The target is a PE domain-containing protein from Pseudonocardia.

Target sequence: MEIEGLRTGLTASVEGMQINRDNVLQVRAVIIGEVKRLQETLRWSRLLKADRCGGDPVSADAAAAFTERAQALIDYFFLYVDDLQRIADSLKDSATAYGFTDLQIADSLAGR

Starting minibinder sequence: MSAKEKLSALLNEIAEIVEKVEKSDGDGKEEEKELKKTVAKLEALPPSPDPEVIKMAATVRLIAKLAFKRIRIASILAQRKNQ

Backbone model:
Amino acid sequence: MEIEGLRTGLTASVEGMQINRDNVLQVRAVIIGEVKRLQETLRWSRLLKADRCGGDPVSADAAAAFTERAQALIDYFFLYVDDLQRIADSLKDSATAYGFTDLQIADSLAGR
Amino acid sequence: MSAKEKLSALLNEIAEIVEKVEKSDGDGKEEEKELKKTVAKLEALPPSPDPEVIKMAATVRLIAKLAFKRIRIASILAQRKNQ
Repeated sequence: MEIEGLRTGLTASVEGMQINRDNVLQVRAVIIGEVKRLQETLRWSRLLKADRCGGDPVSADAAAAFTERAQALIDYFFLYVDDLQRIADSLKDSATAYGFTDLQIADSLAGR
Repeated sequence: MSAKEKLSALLNEIAEIVEKVEKSDGDGKEEEKELKKTVAKLEALPPSPDPEVIKMAATVRLIAKLAFKRIRIASILAQRKNQ
């Protein structure tokens, strides 16, 4: 399992969108919405982990490898959420630089 | 192949699809097609009374849901890049 390049790919995609005053808050709101949906799904991974934690090991070799691969994928998705949050924060900084107030930035999420 | 081996192989398929999405600057359409085929294989597996198999299948389903959401983000970003 590879956890490379995620932040680089997301940053390049957002930079290619030609972020400007007219779209910065909309793009940020979309990203925050996707973060919330990912986080909701990831909460189930913690429940599955808690249910199987402890002393009942998967006794077959393939099942042990399965558990390790599954955890690596879940960890990758947690890191991906962190990268999305960093991009949303960067867009907030851009919005401030464009002259939007903190209230306008907050209101861009509350209207959804 | 045993149920556990089939589920492990399906998880590996999902892992490969996620890596393709991460390394690609595309819209995720090809990866979505691949993931749908993988989920179809998962849904075709016979039910099992083995609690360990049930837990493994639930894990693969959860990770498939995450992979679909990852692909959706790629699609959304690609659409906005073209506006």

The structures and binding effects described here, however plausible, are computed predictions, not measurements.

## Round 1: positions 19 and 58

The starting binder, our first baseline, takes two substitutions: glutamate 19 to proline and alanine 58 to lysine. Glu19, in helix 1, grazes target Glu2; Ala58, in helix 3, has no lasting contact.

With both in place, the binder is predicted to bind about as before, so the baseline stays. Pro19 has no stable partner, and Lys58 meets target Leu48 without evident benefit.

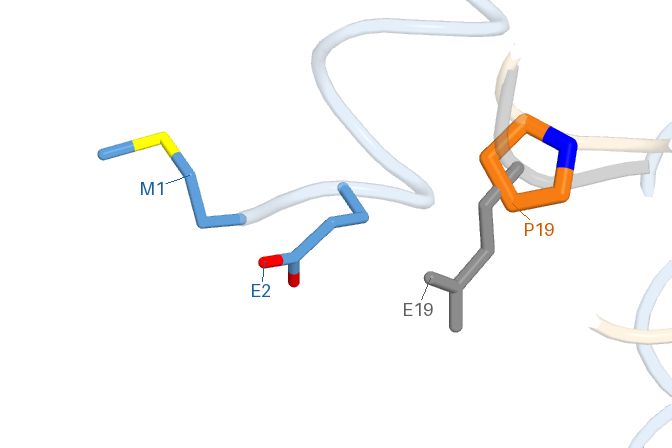
Glutamate 19 to proline, with the old side chain gray, the new one orange, and target Met1 and Glu2 blue. Here and below, any dashes link polar atoms that lie close in one sampled model; some don't hold up in repeat predictions, and the text doesn't count them.

## Round 2: positions 8 and 73

Serine 8 changes to glutamate and isoleucine 73 to threonine. Ser8 rests on target Phe66, and Ile73, in helix 3, on target Glu34 and Tyr80.

Predicted affinity stays about the same, and neither is kept. Glu8 only brushes target Ala65 and Phe66, while Thr73 leaves Tyr80 and hydrogen-bonds to Glu34. The new bond may offset lost packing.

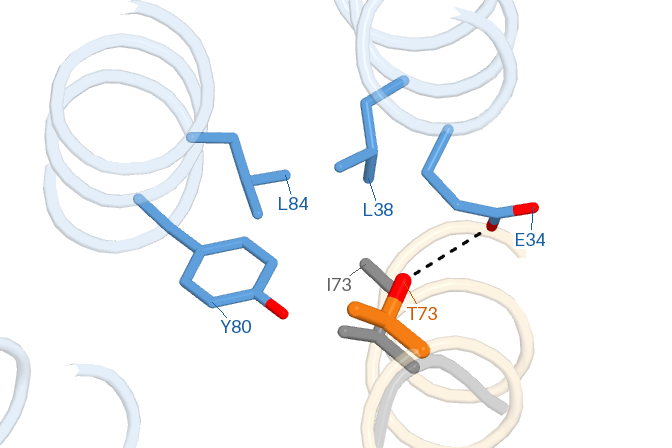
Isoleucine 73 to threonine, with target Glu34, Leu38, Tyr80 and Leu84.

## Round 3: positions 19, 60 and 81

Next come glutamate 19 to aspartate, valine 60 to phenylalanine and lysine 81 to tryptophan. The old residues touch target Glu2 (lightly), Phe66 and Gly16, respectively.

The computed effect on binding is essentially nil, and the baseline stands. Asp19 grazes target Leu6, Phe60 stays on Phe66, and Trp81, in the binder's tail, reaches target Met17, Gln26 and Val27. Extra contact need not mean extra affinity.

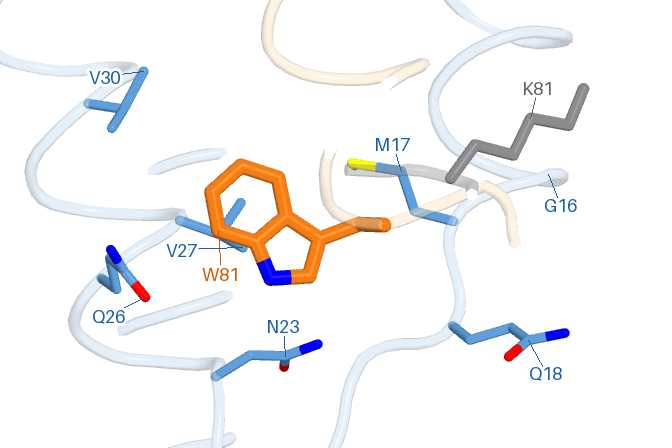
Lysine 81 to tryptophan, with target Gly16, Met17, Gln26 and Val27.

## Round 4: positions 7 and 19

Leucine 7 to threonine accompanies glutamate 19 to aspartate. The originals, both in helix 1, skim target Phe66 and Glu2, respectively.

When these enter the baseline, modelled binding is essentially unchanged, and both are dropped. Thr7 still skims Phe66, and Asp19 has no lasting partner, suggesting peripheral positions.

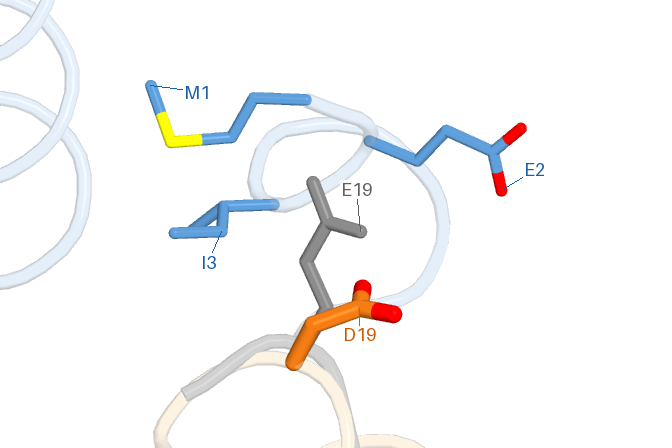
Glutamate 19 to aspartate, with target Met1, Glu2 and Ile3.

## Round 5: positions 15 and 55

Alanine 15, which sits against target Leu73, changes to serine. Lysine 55, which brushes target Asp51, changes to glutamine.

All told, the variant is expected to bind no differently and is set aside. Ser15 keeps the Leu73 contact, probably because it is similarly small, and Gln55 hydrogen-bonds to the backbone of target Leu48.

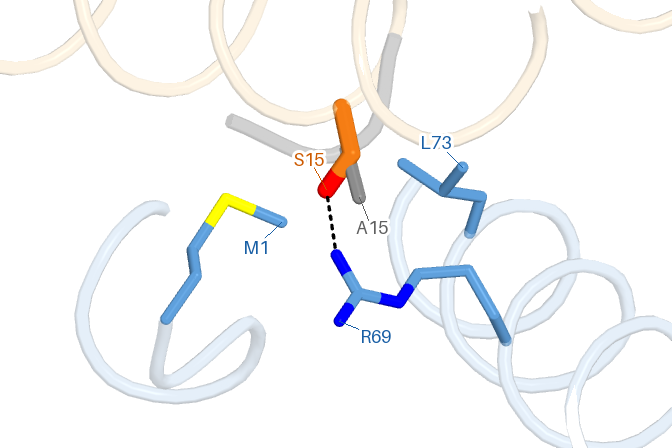
Alanine 15 to serine, with target Met1, Arg69 and Leu73.

## Round 6: positions 18, 22 and 72

The substitutions are valine 18 to tyrosine, glutamate 22 to threonine and arginine 72 to glutamine. Val18 touches target Tyr76 and Phe77, Glu22 touches target Leu6 and Tyr76, and Arg72 forms a salt bridge with target Glu34.

Once they are made, the binder is predicted to bind far more loosely, so none is kept. Tyr18 retains only Phe77, Thr22 and Gln72 disengage, and binder Arg70 loses its hydrogen bond to Tyr76. Both the missing salt bridge and the disruption around Tyr76 could contribute.

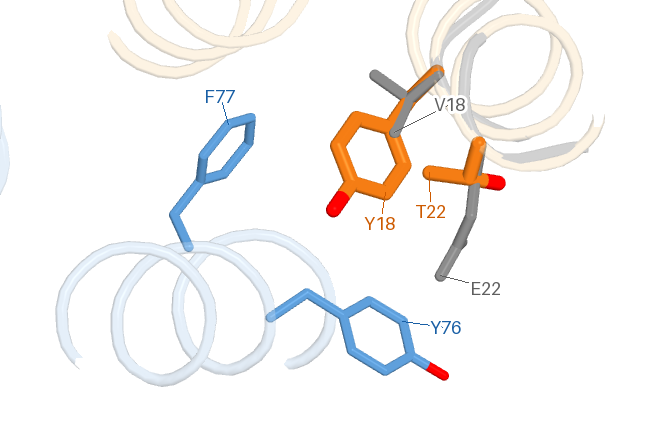
Glutamate 22 to threonine and valine 18 to tyrosine near target Tyr76 and Phe77, with the old binder overlaid on the new pose.

## Round 7: positions 69 and 80

In helix 3, lysine 69 changes to isoleucine and arginine 80 to phenylalanine. Lys69 lies against target Arg37, Leu38 and Thr41, and Arg80 against target Met17 and Gln26.

Predicted affinity goes up, and this variant becomes the baseline. Ile69 keeps Arg37 and Leu38; Phe80 meets target Gln26 and Val27 and forms a backbone-to-backbone hydrogen bond with target Gln18. Removing a positive charge beside Arg37 may help, as may the ring's nonpolar packing, but the effects cannot be separated.

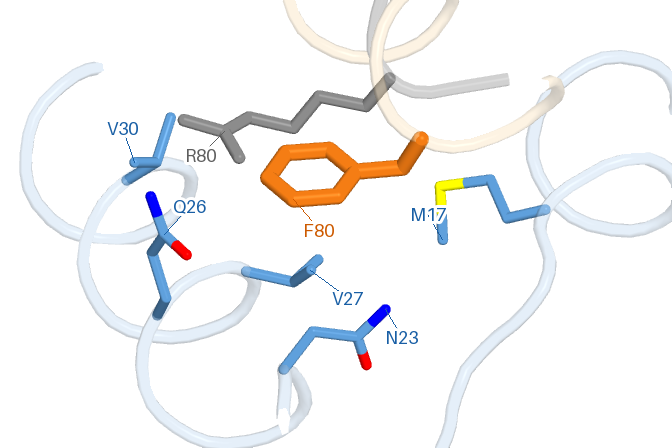
Arginine 80 to phenylalanine, with target Met17, Gln26 and Val27.

## Round 8: positions 7, 22 and 70

Here leucine 7 changes to isoleucine, glutamate 22 to alanine and arginine 70 to lysine. Leu7 grazes target Phe66, and Glu22 now hydrogen-bonds to target Tyr76 and the backbone of target residues 7 to 9. Arg70 hydrogen-bonds to target Tyr76 and Tyr80 and leans on target Phe77.

Relative to the baseline, which stays, modelled binding hardly moves. Ile7 still grazes Phe66, and Ala22 touches only target Leu6, so Glu22's bonds appear dispensable. Lys70 preserves the bond to Tyr76, perhaps enough to replace arginine.

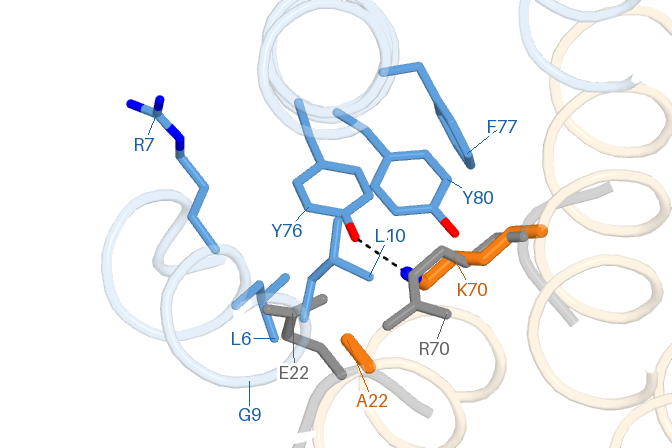
Glutamate 22 to alanine and arginine 70 to lysine, with target Leu6, Tyr76, Phe77 and Tyr80.

## Round 9: positions 70, 73 and 82

This round combines arginine 70 to glutamine, isoleucine 73 to threonine and asparagine 82 to lysine. Arg70 engages target Tyr76, Phe77 and Tyr80; Ile73 touches target Glu34, Tyr80 and Leu84; Asn82 has no stable partner.

When these are introduced, predicted binding improves, giving a new baseline. Gln70 keeps the Tyr76 bond and aromatic packing, Thr73 hydrogen-bonds to Glu34, and Lys82 brushes target Gln18. Neutral glutamine may cost less to bury than arginine. Thr73 brought no predicted gain alongside Glu8 in round 2, so its share is uncertain.

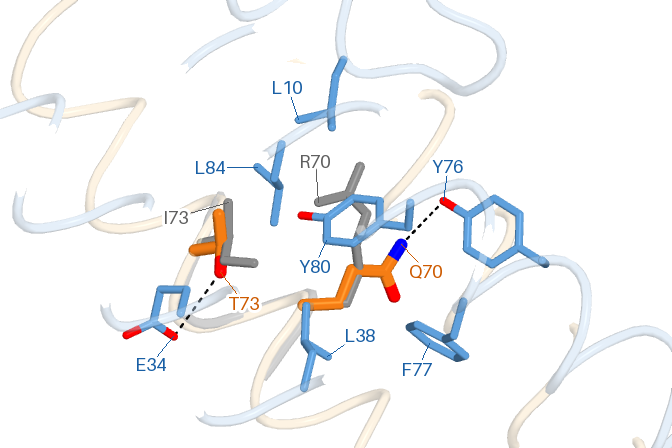
Arginine 70 to glutamine and isoleucine 73 to threonine, with target Glu34, Tyr76, Phe77 and Tyr80.

## Round 10: positions 8, 70 and 80

Serine 8 changes to glycine, glutamine 70 to threonine and phenylalanine 80 to methionine. Ser8 touches target Phe66, Gln70 bonds to target Tyr76, and Phe80 rests on target Asn23, Gln26 and Val27.

Overall, the variant is computed to bind more weakly and is discarded. Gly8 scarcely reaches Phe66, Thr70 lacks the Tyr76 bond, and Met80 stays packed but loses the backbone bond to target Gln18. Any of these losses could matter.

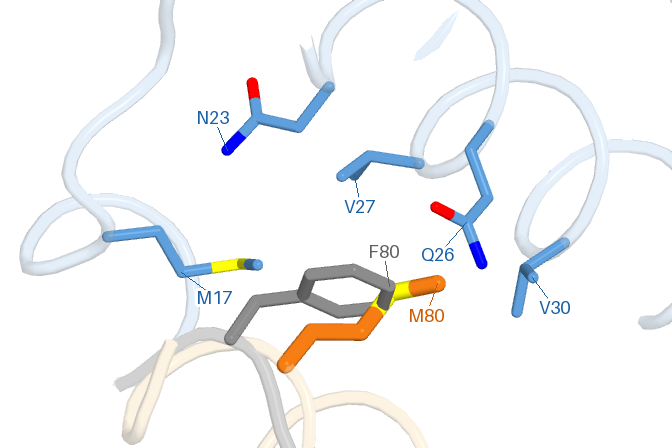
Phenylalanine 80 to methionine, with target Met17, Asn23, Gln26, Val27 and Val30.

## Round 11: positions 7, 22 and 70

The substitutions are leucine 7 to phenylalanine, glutamate 22 to tyrosine and glutamine 70 to leucine. Leu7 skims target Phe66, while Glu22 and Gln70 both engage target Tyr76.

So altered, the binder is expected to bind more loosely, and the baseline holds. Phe7 remains peripheral, and Tyr22 shifts to target Leu6. Leu70 lies against target Phe77 and Tyr80, but its side chain cannot hydrogen-bond. Releasing Tyr76 is a plausible cause.

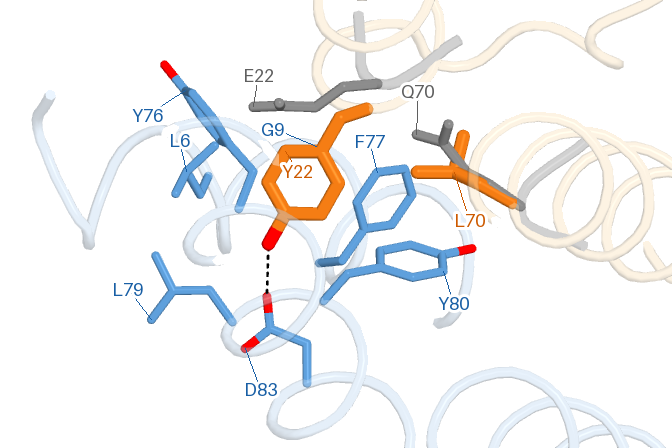
Glutamate 22 to tyrosine and glutamine 70 to leucine, with target Leu6, Tyr76, Phe77 and Tyr80.

## Round 12: positions 70 and 76

Glutamine 70, set among target Tyr76, Phe77 and Tyr80, changes to alanine. Binder isoleucine 76, against target Val30, changes to tryptophan.

Predicted affinity goes down, and neither is kept. Ala70 reaches only Tyr80, while Trp76 finds nothing beyond Val30. The shortened residue 70 is a likely cause, though tryptophan may contribute.

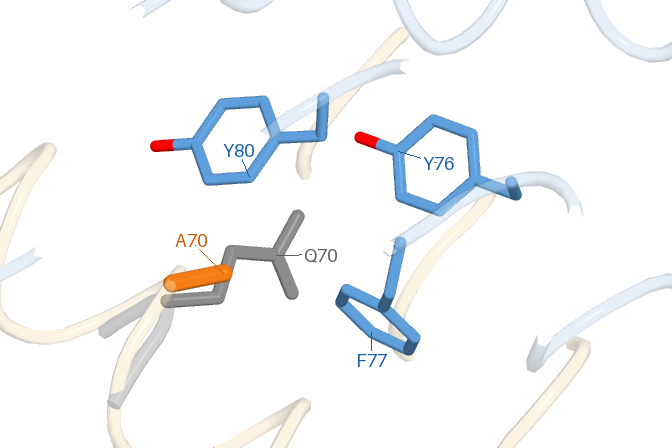
Glutamine 70 to alanine, with target Tyr76, Phe77 and Tyr80.

## Round 13: positions 11 and 70

Leucine 11 to isoleucine joins glutamine 70 to aspartate. Leu11 nestles among target Phe66, Arg69, Ala70 and Leu73; Gln70 bonds to target Tyr76.

The pair's modelled effect is to reduce binding, so the baseline remains. Both new residues keep their predecessors' partners, so their contacts do not explain the result. Burying aspartate's charge may be costly, or isoleucine may suit the helix less well.

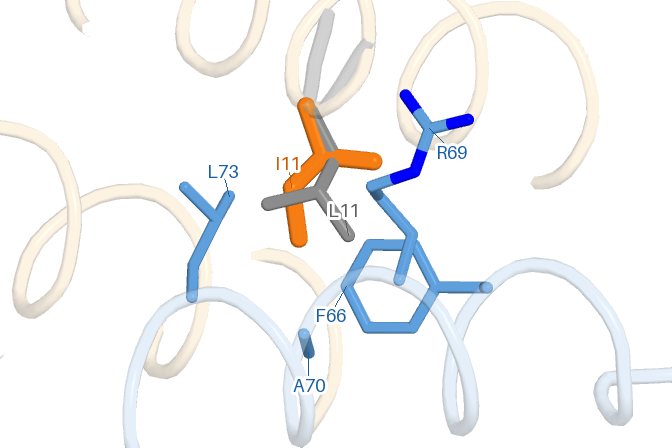
Leucine 11 to isoleucine, with target Phe66, Arg69, Ala70 and Leu73.

## Round 14: positions 69, 73 and 80

Isoleucine 69 changes to asparagine, threonine 73 to tyrosine and phenylalanine 80 to histidine. Ile69 touches target Arg37 and Leu38, Thr73 bonds to target Glu34, and Phe80's backbone bonds to target Gln18.

When these are introduced, predicted binding is greatly weakened, and all are dropped. Asn69 retains only Leu38, and His80 loses the Gln18 bond. Tyr73 packs broadly, but its predecessor's bond to Glu34 disappears, as does binder Arg72's salt bridge. Its bulk may disturb this polar patch.

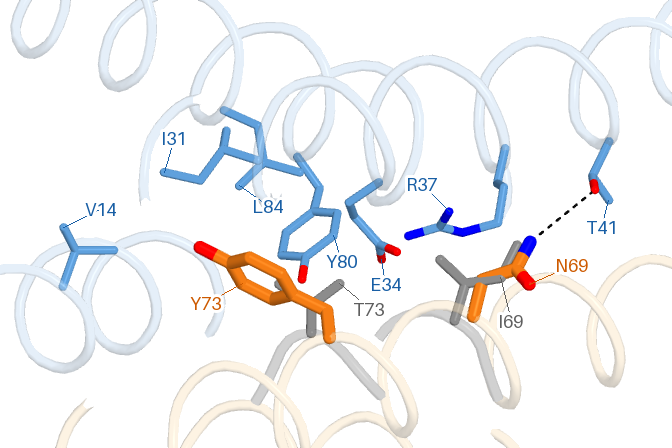
Threonine 73 to tyrosine and isoleucine 69 to asparagine, with target Ile31, Glu34, Arg37 and Leu84.

## Round 15: positions 53, 76 and 78

Helix 3 receives valine 53 to isoleucine, isoleucine 76 to leucine and alanine 78 to valine. Only Ile76 has a regular partner, target Val30.

All told, predicted binding is no different, and the baseline stays. Leu76 touches Val30 and target Glu34, while the others remain out of contact. These modest changes probably preserve the fit.

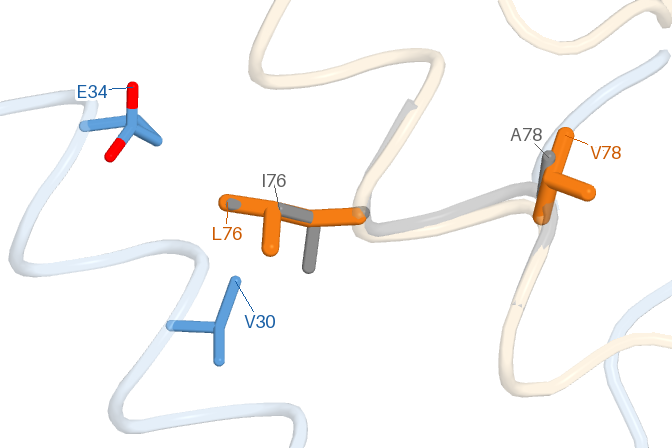
Isoleucine 76 to leucine and alanine 78 to valine, with target Val30 and Glu34.

## Round 16: positions 56, 67 and 73

Methionine 56 changes to phenylalanine, alanine 67 to tryptophan and threonine 73 to tryptophan. Met56 rests on target Phe66, Ala67 grazes target Phe77, and Thr73 bonds to target Glu34.

With these in place, the binder is predicted to bind far more loosely, and none is kept. Each ring finds additional partners, and Trp73 hydrogen-bonds to target Tyr80 instead of Glu34. However, binder Ala15 and Val18 leave target Leu73, suggesting that the added bulk displaces helix 1.

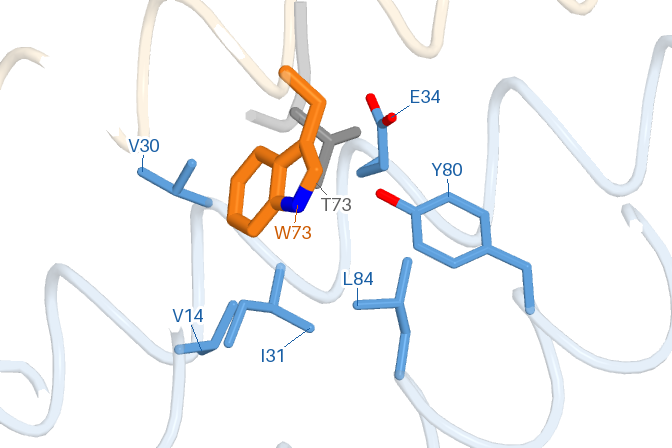
Threonine 73 to tryptophan, with target Val14, Val30, Ile31, Glu34 and Tyr80.

## What the target wants

The best design comes from round 9 and is predicted to bind far better than the start. It carries Ile69 and Phe80 from round 7, plus Gln70, Thr73 and Lys82.

Final sequence: MSAKEKLSALLNEIAEIVEKVEKSDGDGKEEEKELKKTVAKLEALPPSPDPEVIKMAATVRLIAKLAFIQIRTASILAQFKKQ

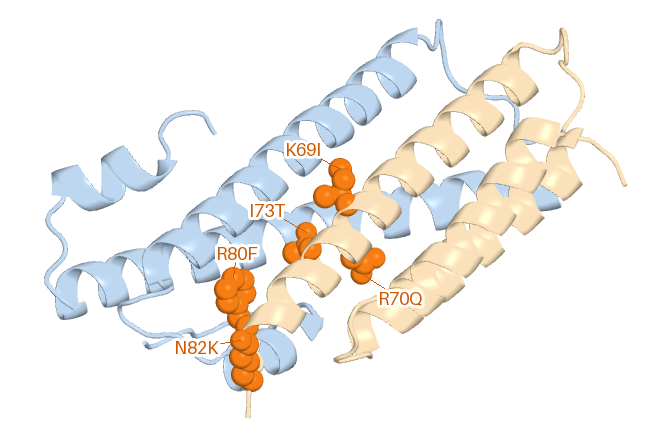
The final complex, with the target pale blue, the binder pale orange and side chains that differ from the start as orange spheres.

The predictions favor a largely nonpolar binder face. Leu11, Ala15, Val18, Met56, Val60 and Ile63 cover the target helix bearing Phe66, Leu73 and Phe77, while Leu62 and Leu66 meet the target stretch from Leu38 to Ser45.

At binder position 70, they favor a long hydrogen-bond donor that reaches target Tyr76, such as glutamine. Around target Glu34, they favor Arg72's salt bridge and a compact residue at 73. Nonpolar isoleucine at 69 and phenylalanine at 80 complete the preferred interface, although every preference is inferred from grouped substitutions.

Changes at peripheral binder positions such as 7 and 19 show no predicted benefit. The predictions argue against short, acidic or purely nonpolar residues at 70, large aromatics at 73, and combinations that release target Tyr76 or Glu34.